User: The target is a PaaI family thioesterase from Oceanicaulis.

Target sequence: MSLDIRLDAMRAELDGAVSRDTFWAKLKARIAILEEDRAVLDLAPAGSRCNLAGVVHGGESAAMLDQTCGLAANATAEGRWVTGKAELVYRAPVPGQTVIICEARVTHRTGRQARVEGTVRAVDDDTALVTARMTFIRLREQN

Starting nanobody sequence: DVQLQASGGGSVQAGGSLRLSCVASQNLADNSIVGWYRQVPGSQRERVALIHRDYIDYAGSVEGRFTISRDNAKNSIYLQMNNLKPEDSAVYYCRAGLDNTYWGQGTQVTVSS

Computed backbone of the complex, before any changes:
Amino acid sequence: MSLDIRLDAMRAELDGAVSRDTFWAKLKARIAILEEDRAVLDLAPAGSRCNLAGVVHGGESAAMLDQTCGLAANATAEGRWVTGKAELVYRAPVPGQTVIICEARVTHRTGRQARVEGTVRAVDDDTALVTARMTFIRLREQN
Amino acid sequence: DVQLQASGGGSVQAGGSLRLSCVASQNLADNSIVGWYRQVPGSQRERVALIHRDYIDYAGSVEGRFTISRDNAKNSIYLQMNNLKPEDSAVYYCRAGLDNTYWGQGTQVTVSS
């Protein structure tokens, strides 16, 4: 199965998940880029992500990074990869009143583990506001 | 590569209006960040207006006076500038892209008091 067919199938599955009560639906993200070992999501402003000061909650940033890094890890087509470890650095406040871009790229992959780096930034600013180094683990194909 | 061509600049008295246009050489993706920026000599380029999908944002200094729009069928981005002030004088640049960022060559706007 070609990479393009696998990526299209992933997009279709996520589209179908929007109509169900899933984390993907709650995140209210859109796929901007989905390619081999790489994913980019864009997220419109939403007050529900924010604390009272209008800054995106740190837990929301972590969720964005987990989702985006997971898409990058699983975009390779072989196996199912799940979060094993996450290390986050909160470098600066994430503004709540602008579009947020969350990017992820696989930096190293073995047959059992994928290391993924992710960033959160504002739409018109290249400054990384939150960064992640994550390890994803390949599930065994039994059953 | 995408080429962007900006036009519509000129000289106008304070209170006047201008409409800037920017034409892309090929279709721009739905998720492309499109916008207008301006620069006065000796200063950094500043954002004037931006569209990303349904999100539109304006610099506070132009809010209520400027309107950004896009026409995907014509590969075009527009900036309607009303009630112009001398402080709006600058070279205006259009921008497009998400992964790669493309800039137009700029069009001069000069507002005299």
């Amino acid at each position: 199965m070609s990479l393009d067919i696998r990526l299209d199938a992933m997009r279709a599955e996520l589209d179908g998940a929007v109509s169900r009560d899933t984390f993907w639906a709650k995140l209210k993200a859109r796929i901007a880029i989905l390619e081999e070992d790489r994913a980019v999501l864009d997220l419109a402003p939403a007050g529900s992500r924010c604390n009272l000061a209008g800054v995106v909650h740190g837990g929301e940033s972590a969720a964005m990074l987990d989702q985006t890094c997971g898409l990058a890890a699983n975009a390779t087509a072989e196996g199912r990869w799940v979060t094993g470890k996450a290390e986050l650095v909160y470098r600066a406040p994430v503004p709540g009143q602008t579009v947020i871009i969350c990017e992820a790229r696989v930096t190293h992959r073995t047959g059992r583990q994928a290391r993924v780096e992710g960033t959160v930034r504002a739409v018109d600013d290249d400054t990384a506001l939150v960064t992640a180094r994550m390890t994803f683990i390949r599930l065994r194909e039994q059953n | 590569d995408v080429q962007l061509q900006a036009s519509g600049g000129g000289s106008v008295q304070a209170g006047g209006s201008l409409r800037l246009s920017c034409v892309a050489s090929q279709n721009l993706a739905d998720n492309s960040i499109v916008g207008w920026y301006r620069q006065v000599p000796g200063s950094q380029r500043e954002r004037v207006a931006l569209i990303h999908r349904d999100y539109i944002d304006y610099a506070g200094s132009v809010e209520g006076r400027f309107t950004i729009s896009r026409d995907n069928a014509k590969n075009s981005i527009y900036l309607q500038m009303n009630n112009l002030k001398p402080e709006d004088s600058a070279v205006y640049y259009c921008r497009a892209g998400l992964d790669n960022t493309y800039w137009g060559q700029g069009t001069q706007v000069t507002v005299s008091s």

Reply: All structures and binding effects discussed here are computed predictions, with no experimental measurements behind them.

User: Numbering each chain sequentially, what do the binder replacements L50->I, H52->I and Y55->A do?

Reply: Predicted binding is greatly reduced. In the starting design, these CDR2 residues cover a broad patch: L50 lies against target V123 and D124, H52 against target D42, V99 and V123, and Y55 hydrogen-bonds to target T98 and the Q97 backbone. The variant cannot be placed reliably. Losing two rings may matter, but the effects are not separable.

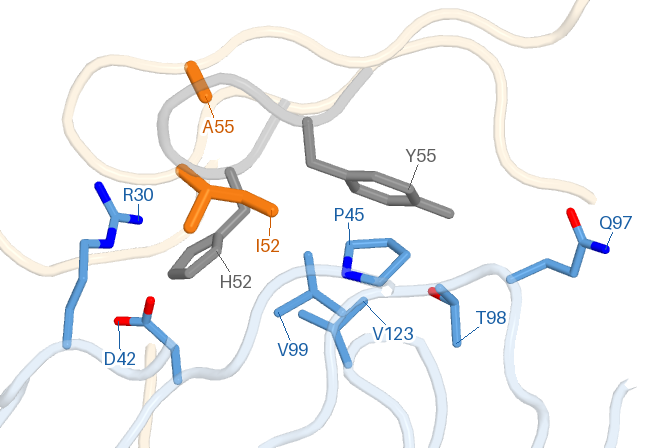
Binder H52->I and Y55->A near target D42, T98 and V99, with old side chains gray, new ones orange and target residues blue. Throughout, dashed lines are the polar contacts of just the one model drawn; a bond that most other predictions lack is treated as absent in the text.

User: What about H52->Y alone on the starting design?

Reply: Predicted binding is improved, and this becomes the incumbent, the best design so far. Tyrosine keeps histidine's packing partners, reaches target I101 and adds a hydrogen bond to target D42. A longer aromatic side chain with a polar tip seems to suit this hydrophobic patch bordered by an acid. Nearby, binder Y55 trades contact with target P45 for V123.

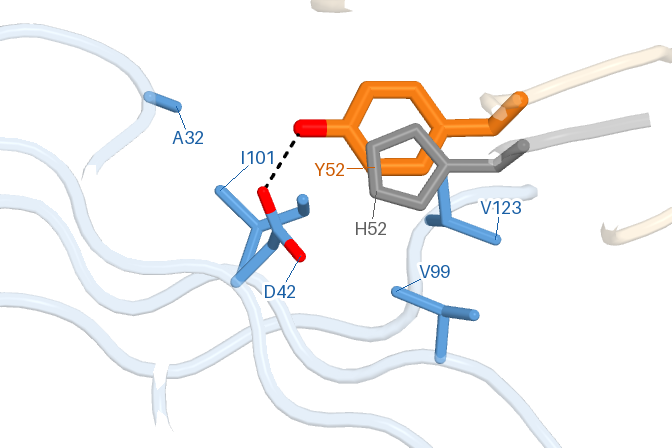
Binder H52->Y with target D42, V99, I101 and V123.

User: How does Y52->S fare?

Reply: It leaves predicted binding sharply reduced, with no dependable bound arrangement. Serine also has a hydroxyl, but is probably too short to reach target D42 or cover the hydrophobic residues beside it.

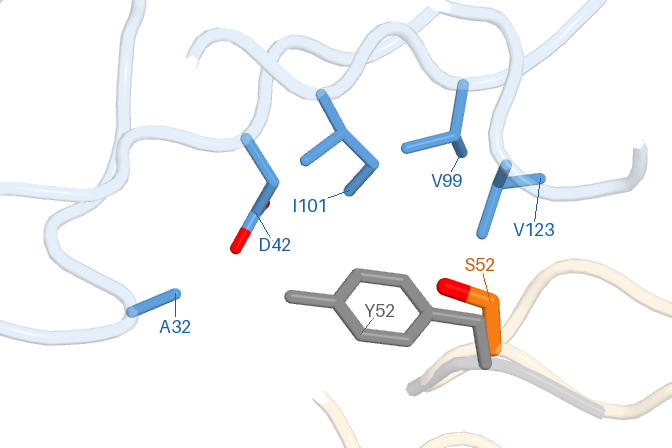
Binder Y52->S overlaid on the earlier pose, near target D42, V99 and I101.

User: Suppose the step is N31->I, R53->Y and Y55->F.

Reply: Predicted binding is much reduced. In the incumbent, binder N31 in CDR1 hydrogen-bonds to the backbone of target A32, R53 in CDR2 forms a salt bridge with target D42, and Y55 hydrogen-bonds to target T98. The replacements remove the polar groups involved, though without a trustworthy model of the complex, the costliest loss is unclear.

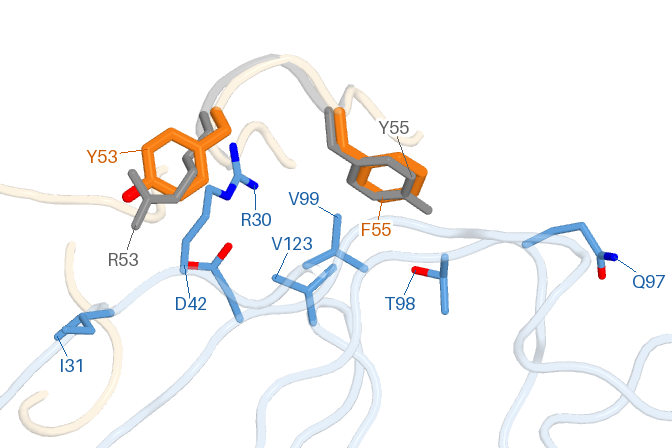
Binder R53->Y and Y55->F overlaid on the earlier pose, near target R30, D42 and T98.

User: And N31->D with R95->V and L98->N?

Reply: Here predicted binding is strongly reduced, and the binder's placement is uncertain. In CDR3, binder L98 rests on target I33, while R95 only grazes target D126. Polar asparagine may be a poor partner for that isoleucine, and aspartate at binder position 31 lacks the amide that can donate a hydrogen bond.

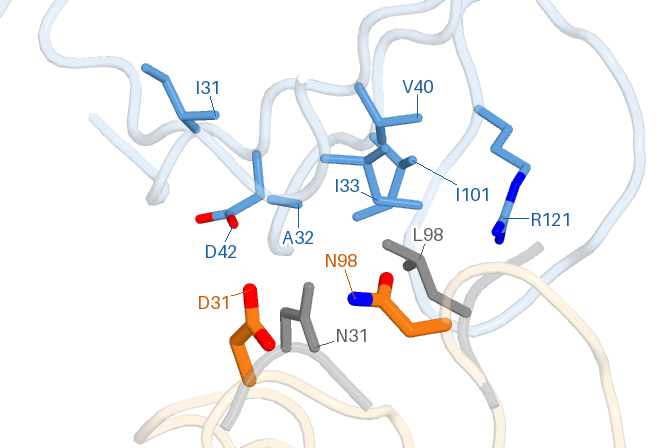
Binder L98->N and N31->D overlaid on the earlier pose, near target A32, I33 and R121.

User: What happens with L50->V, Y55->L and L98->R?

Reply: Predicted binding is reduced by a wide margin. The step shortens the side chain against target D124, removes the ring on target T98 and V99, and puts a charge where leucine meets target I33. Any of these could hurt, and no convincing complex emerges to distinguish them.

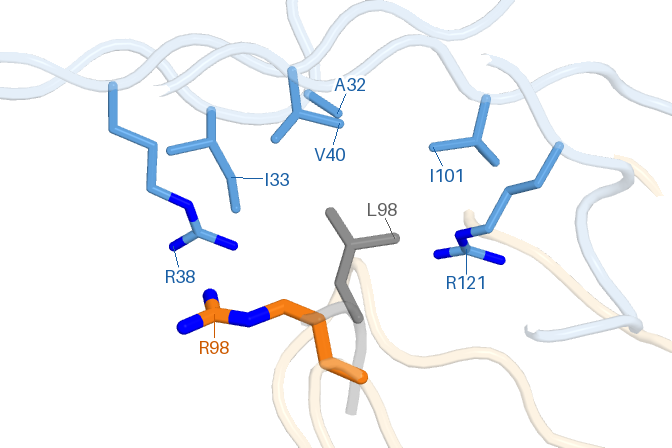
Binder L98->R with target I33, R38, V40 and R121.

User: How about I33->V, Y52->I and N100->G?

Reply: The result is greatly reduced predicted binding. The binder shifts, and its I52 still touches target D42 and V99 but loses the hydrogen bond and the packing against I101 and V123. Binder V33 in CDR1 keeps its contact with target V123, and position 100 in CDR3 has no stable partner either way. That makes position 52 the likeliest cause, though it is not isolated.

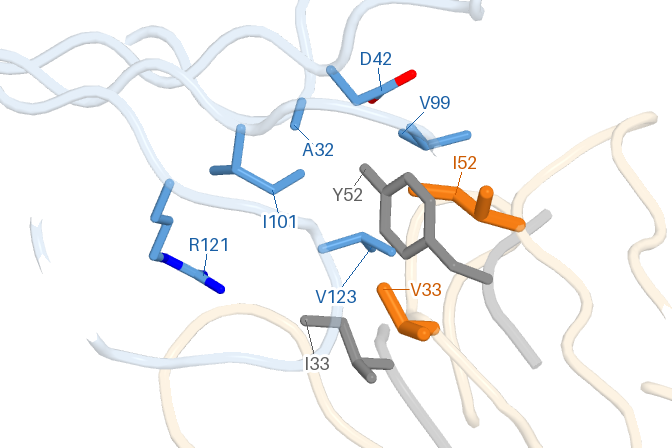
Binder Y52->I and I33->V with target D42, V99, I101 and V123.

User: What does Y52->L do by itself?

Reply: Predicted binding is severely reduced. Like isoleucine, leucine reaches only target D42 and V99 and makes no hydrogen bond. Binder Y37 gains a hydrogen bond to target D124, but binder L50, R53 and Y55 each lose some packing. Hydrophobicity alone appears insufficient at position 52.

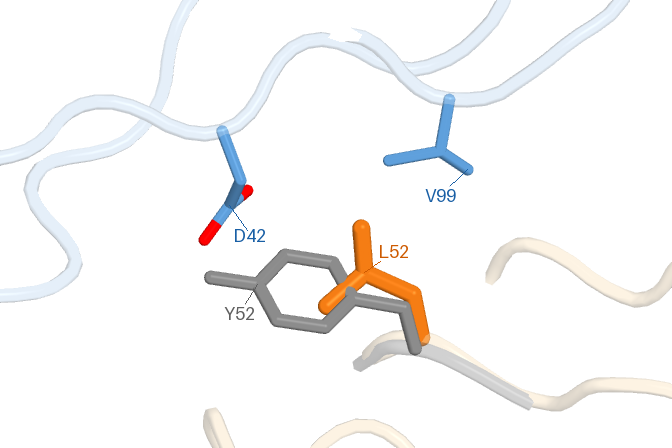
Binder Y52->L near target D42 and V99, with the old binder overlaid on the new pose.

User: What comes of L50->Y, Y55->F and L98->F?

Reply: Predicted binding is improved, and all three join Y52 in the incumbent. Binder F98 spreads across target I33, V40 and I101, although the backbone hydrogen bond to target R121 disappears. Binder F55 sits on target P45, T98 and V99 without its former hydroxyl, and binder Y50 now supplies a hydrogen bond to T98. Wider hydrophobic coverage of the target's strands plausibly helps, but the gain belongs to the set.

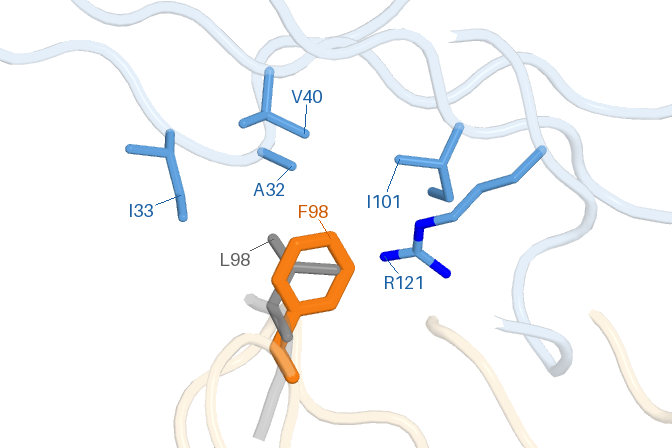
Binder L98->F with target I33, V40 and I101.

User: From there, what about N31->Q, Y52->M and R53->Y?

Reply: Predicted binding is heavily reduced, with no reliable placement. The incumbent holds target D42 through both a hydrogen bond from binder Y52 and a salt bridge from binder R53. Replacing both probably undermines that anchor, while the longer glutamine may fit differently against target A32.

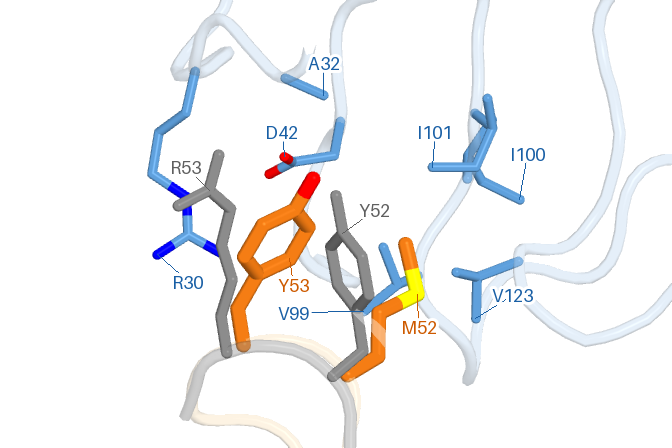
Binder R53->Y and Y52->M overlaid on the earlier pose, near target R30, D42 and V99.

User: And Y50->R, R53->H and D99->S?

Reply: This step gives much reduced predicted binding. Histidine is shorter than arginine and mostly neutral, so it is unlikely to keep the salt bridge to target D42. Serine cannot reproduce the one between binder D99 in CDR3 and target R38, and the ring against target V123 and D124 goes too. This reasoning rests on the incumbent, since the variant's geometry is unresolved.

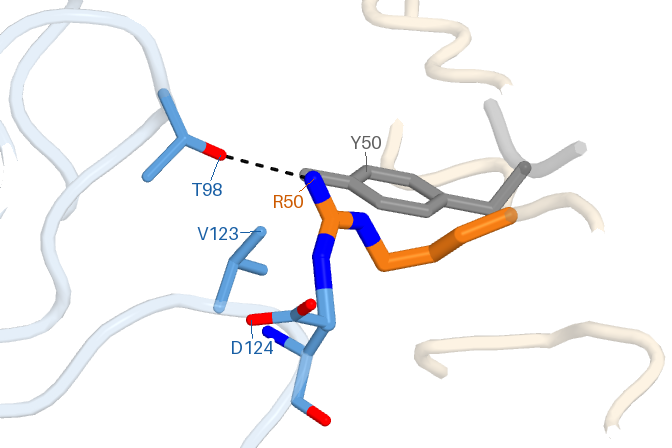
Binder Y50->R with target T98, V123 and D124.

User: How do N31->V, Y50->L and D57->K fare?

Reply: With these, predicted binding is improved, making a new incumbent. Binder D57 in CDR2 has no lasting contact, whereas K57 forms a salt bridge with target D124. Binder R47, in the framework, also gains a hydrogen bond to that residue's backbone. Binder V31 and L50 keep packing on target A32 and D124 respectively, but both positions give up a hydrogen bond. Better charge pairing may outweigh those losses, though lysine is not tested alone.

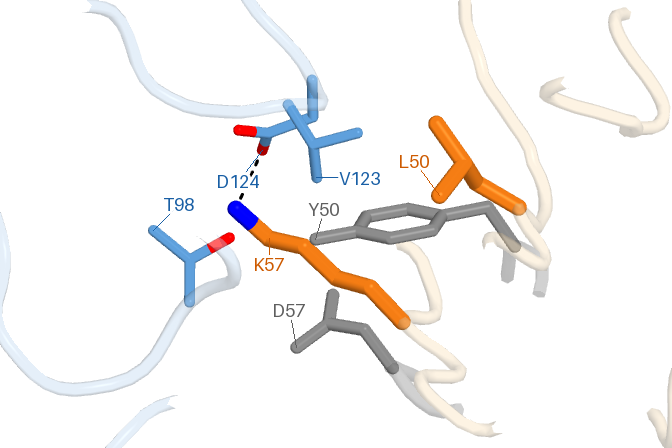
Binder Y50->L and D57->K with target T98, V123 and D124.

User: What does N100->T do?

Reply: Predicted binding is essentially unchanged, so the incumbent keeps N100. Neither side chain engages the target consistently, which probably explains the tolerance.

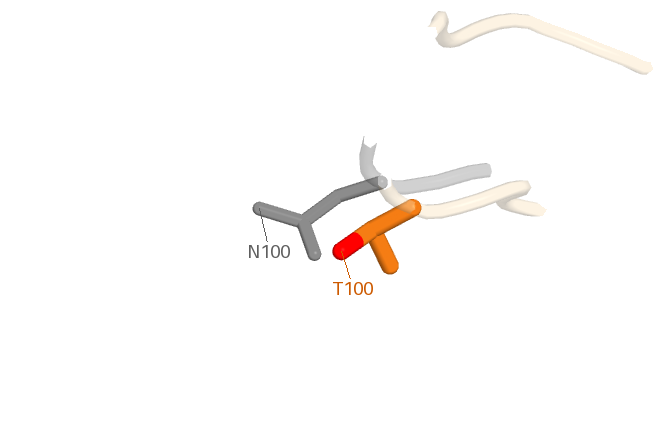
Binder N100->T, with no target residue near enough to draw.

User: Suppose the step is L50->P, Y52->F and D99->A.

Reply: Predicted binding is greatly reduced, and the binder sits differently. Its F52 lacks the hydroxyl that bonds to target D42 and lies against target T98, V99, V123 and D124. Binder P50 loses contact, while A99 exchanges the salt bridge with target R38 for a backbone hydrogen bond to target R121. Proline may also distort the binder's backbone, so the missing hydroxyl cannot take all the blame.

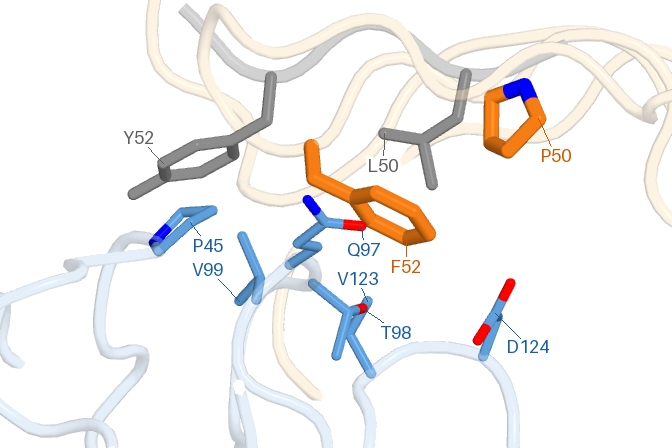
Binder Y52->F and L50->P near target T98, V99, V123 and D124, with the old binder overlaid on the new pose.

User: What about Y52->R, R53->K and F55->M?

Reply: Predicted binding is reduced. Binder R52 takes over the salt bridge to target D42, K53 merely brushes target K28, and M55 lies on target A44, Q97 and T98. The binder shifts, gaining contacts through its S32 and I33 but losing the packing of V31 and L50. Retaining a charged partner for target D42 may soften the loss.

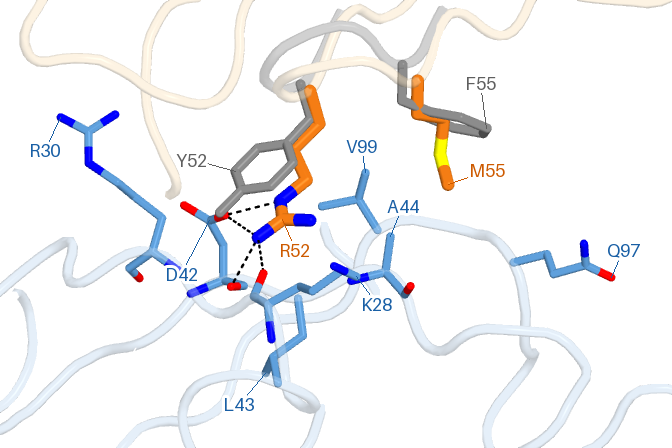
Binder Y52->R and F55->M near target K28, D42, A44 and Q97, with the old binder overlaid on the new pose.

User: And Y52->I, F98->L and D99->S?

Reply: Together they leave predicted binding sharply reduced, without a credible bound structure. They remove the hydroxyl facing target D42, the ring covering target I33, V40 and I101, and the charge paired with target R38. Several parts of the interface presumably weaken at once.

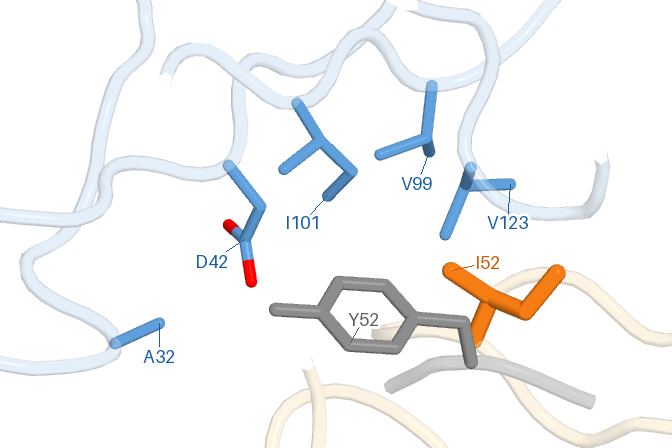
Binder Y52->I with target D42, V99, I101 and V123.

User: What happens with R53->Y alone?

Reply: Predicted binding is strongly reduced. Tyrosine still leans on target R30 but loses arginine's salt bridge to target D42 and hydrogen bond to the target I31 backbone. Binder V31 and I33 also lose their packing. Arginine's polar contacts appear to be worth more than any repulsion from the positive target R30.

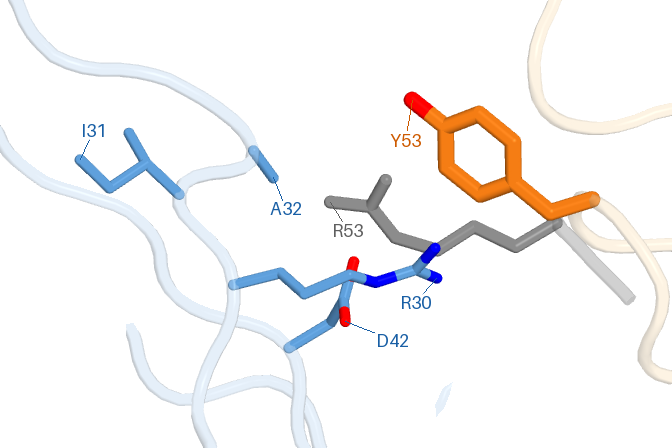
Binder R53->Y with target R30, I31, A32 and D42.

User: How does R53->Y fare alongside F55->W and K57->G?

Reply: Again predicted binding is greatly reduced. Binder Y53 touches only target R30, G57 loses the salt bridge to target D124, and binder D54 loses its own with target R30. Binder W55 meets the same residues as phenylalanine, so the larger ring offers no evident compensation.

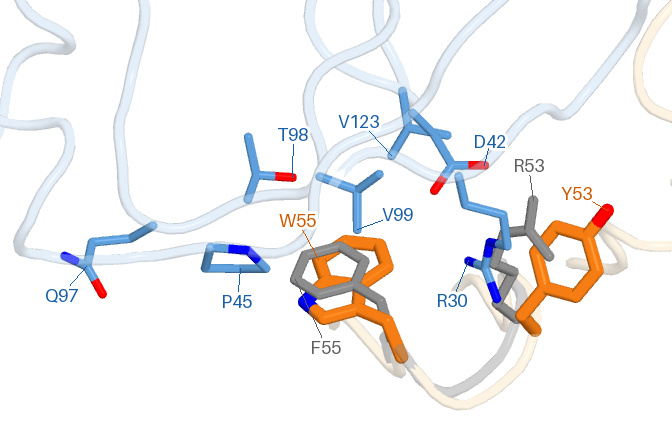
Binder F55->W and R53->Y with target R30, D42, P45, T98 and V99.

User: Which design is best overall?

Reply: It is the incumbent carrying N31->V, H52->Y, Y55->F, D57->K and L98->F, with position 50 back at leucine. Its predicted binding is greatly improved over the start, and confidence in the modelled interface is moderate.

Final sequence: DVQLQASGGGSVQAGGSLRLSCVASQNLADVSIVGWYRQVPGSQRERVALIYRDFIKYAGSVEGRFTISRDNAKNSIYLQMNNLKPEDSAVYYCRAGFDNTYWGQGTQVTVSS

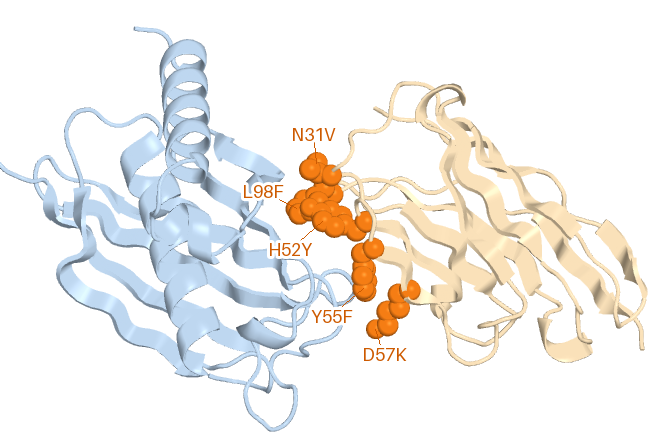
The whole final complex, with the target pale blue, the binder pale orange and side chains that differ from the start as orange spheres.

User: What does this target want from a binder?

Reply: The predictions favor two CDR2 partners for target D42: tyrosine at binder position 52, which also covers target V99, I101 and V123, and arginine at 53. These have the firmest support, from single replacements.

Combined replacements suggest aromatic rings at binder position 55, against target P45, T98 and V99, and at 98, against target I33, V40 and I101. Smaller hydrophobic residues, binder V31, I33 and L50, complete the packing. The favored design also pairs charges: binder R47 and K57 with target D124, binder D54 with target R30, and binder D99 with target R38.

The predictions argue against small or aliphatic side chains at binder position 52 and against trading R53 for tyrosine. More tentatively, they disfavor losing the ring at 55, placing polar or charged residues at 98, and removing the acid at 99.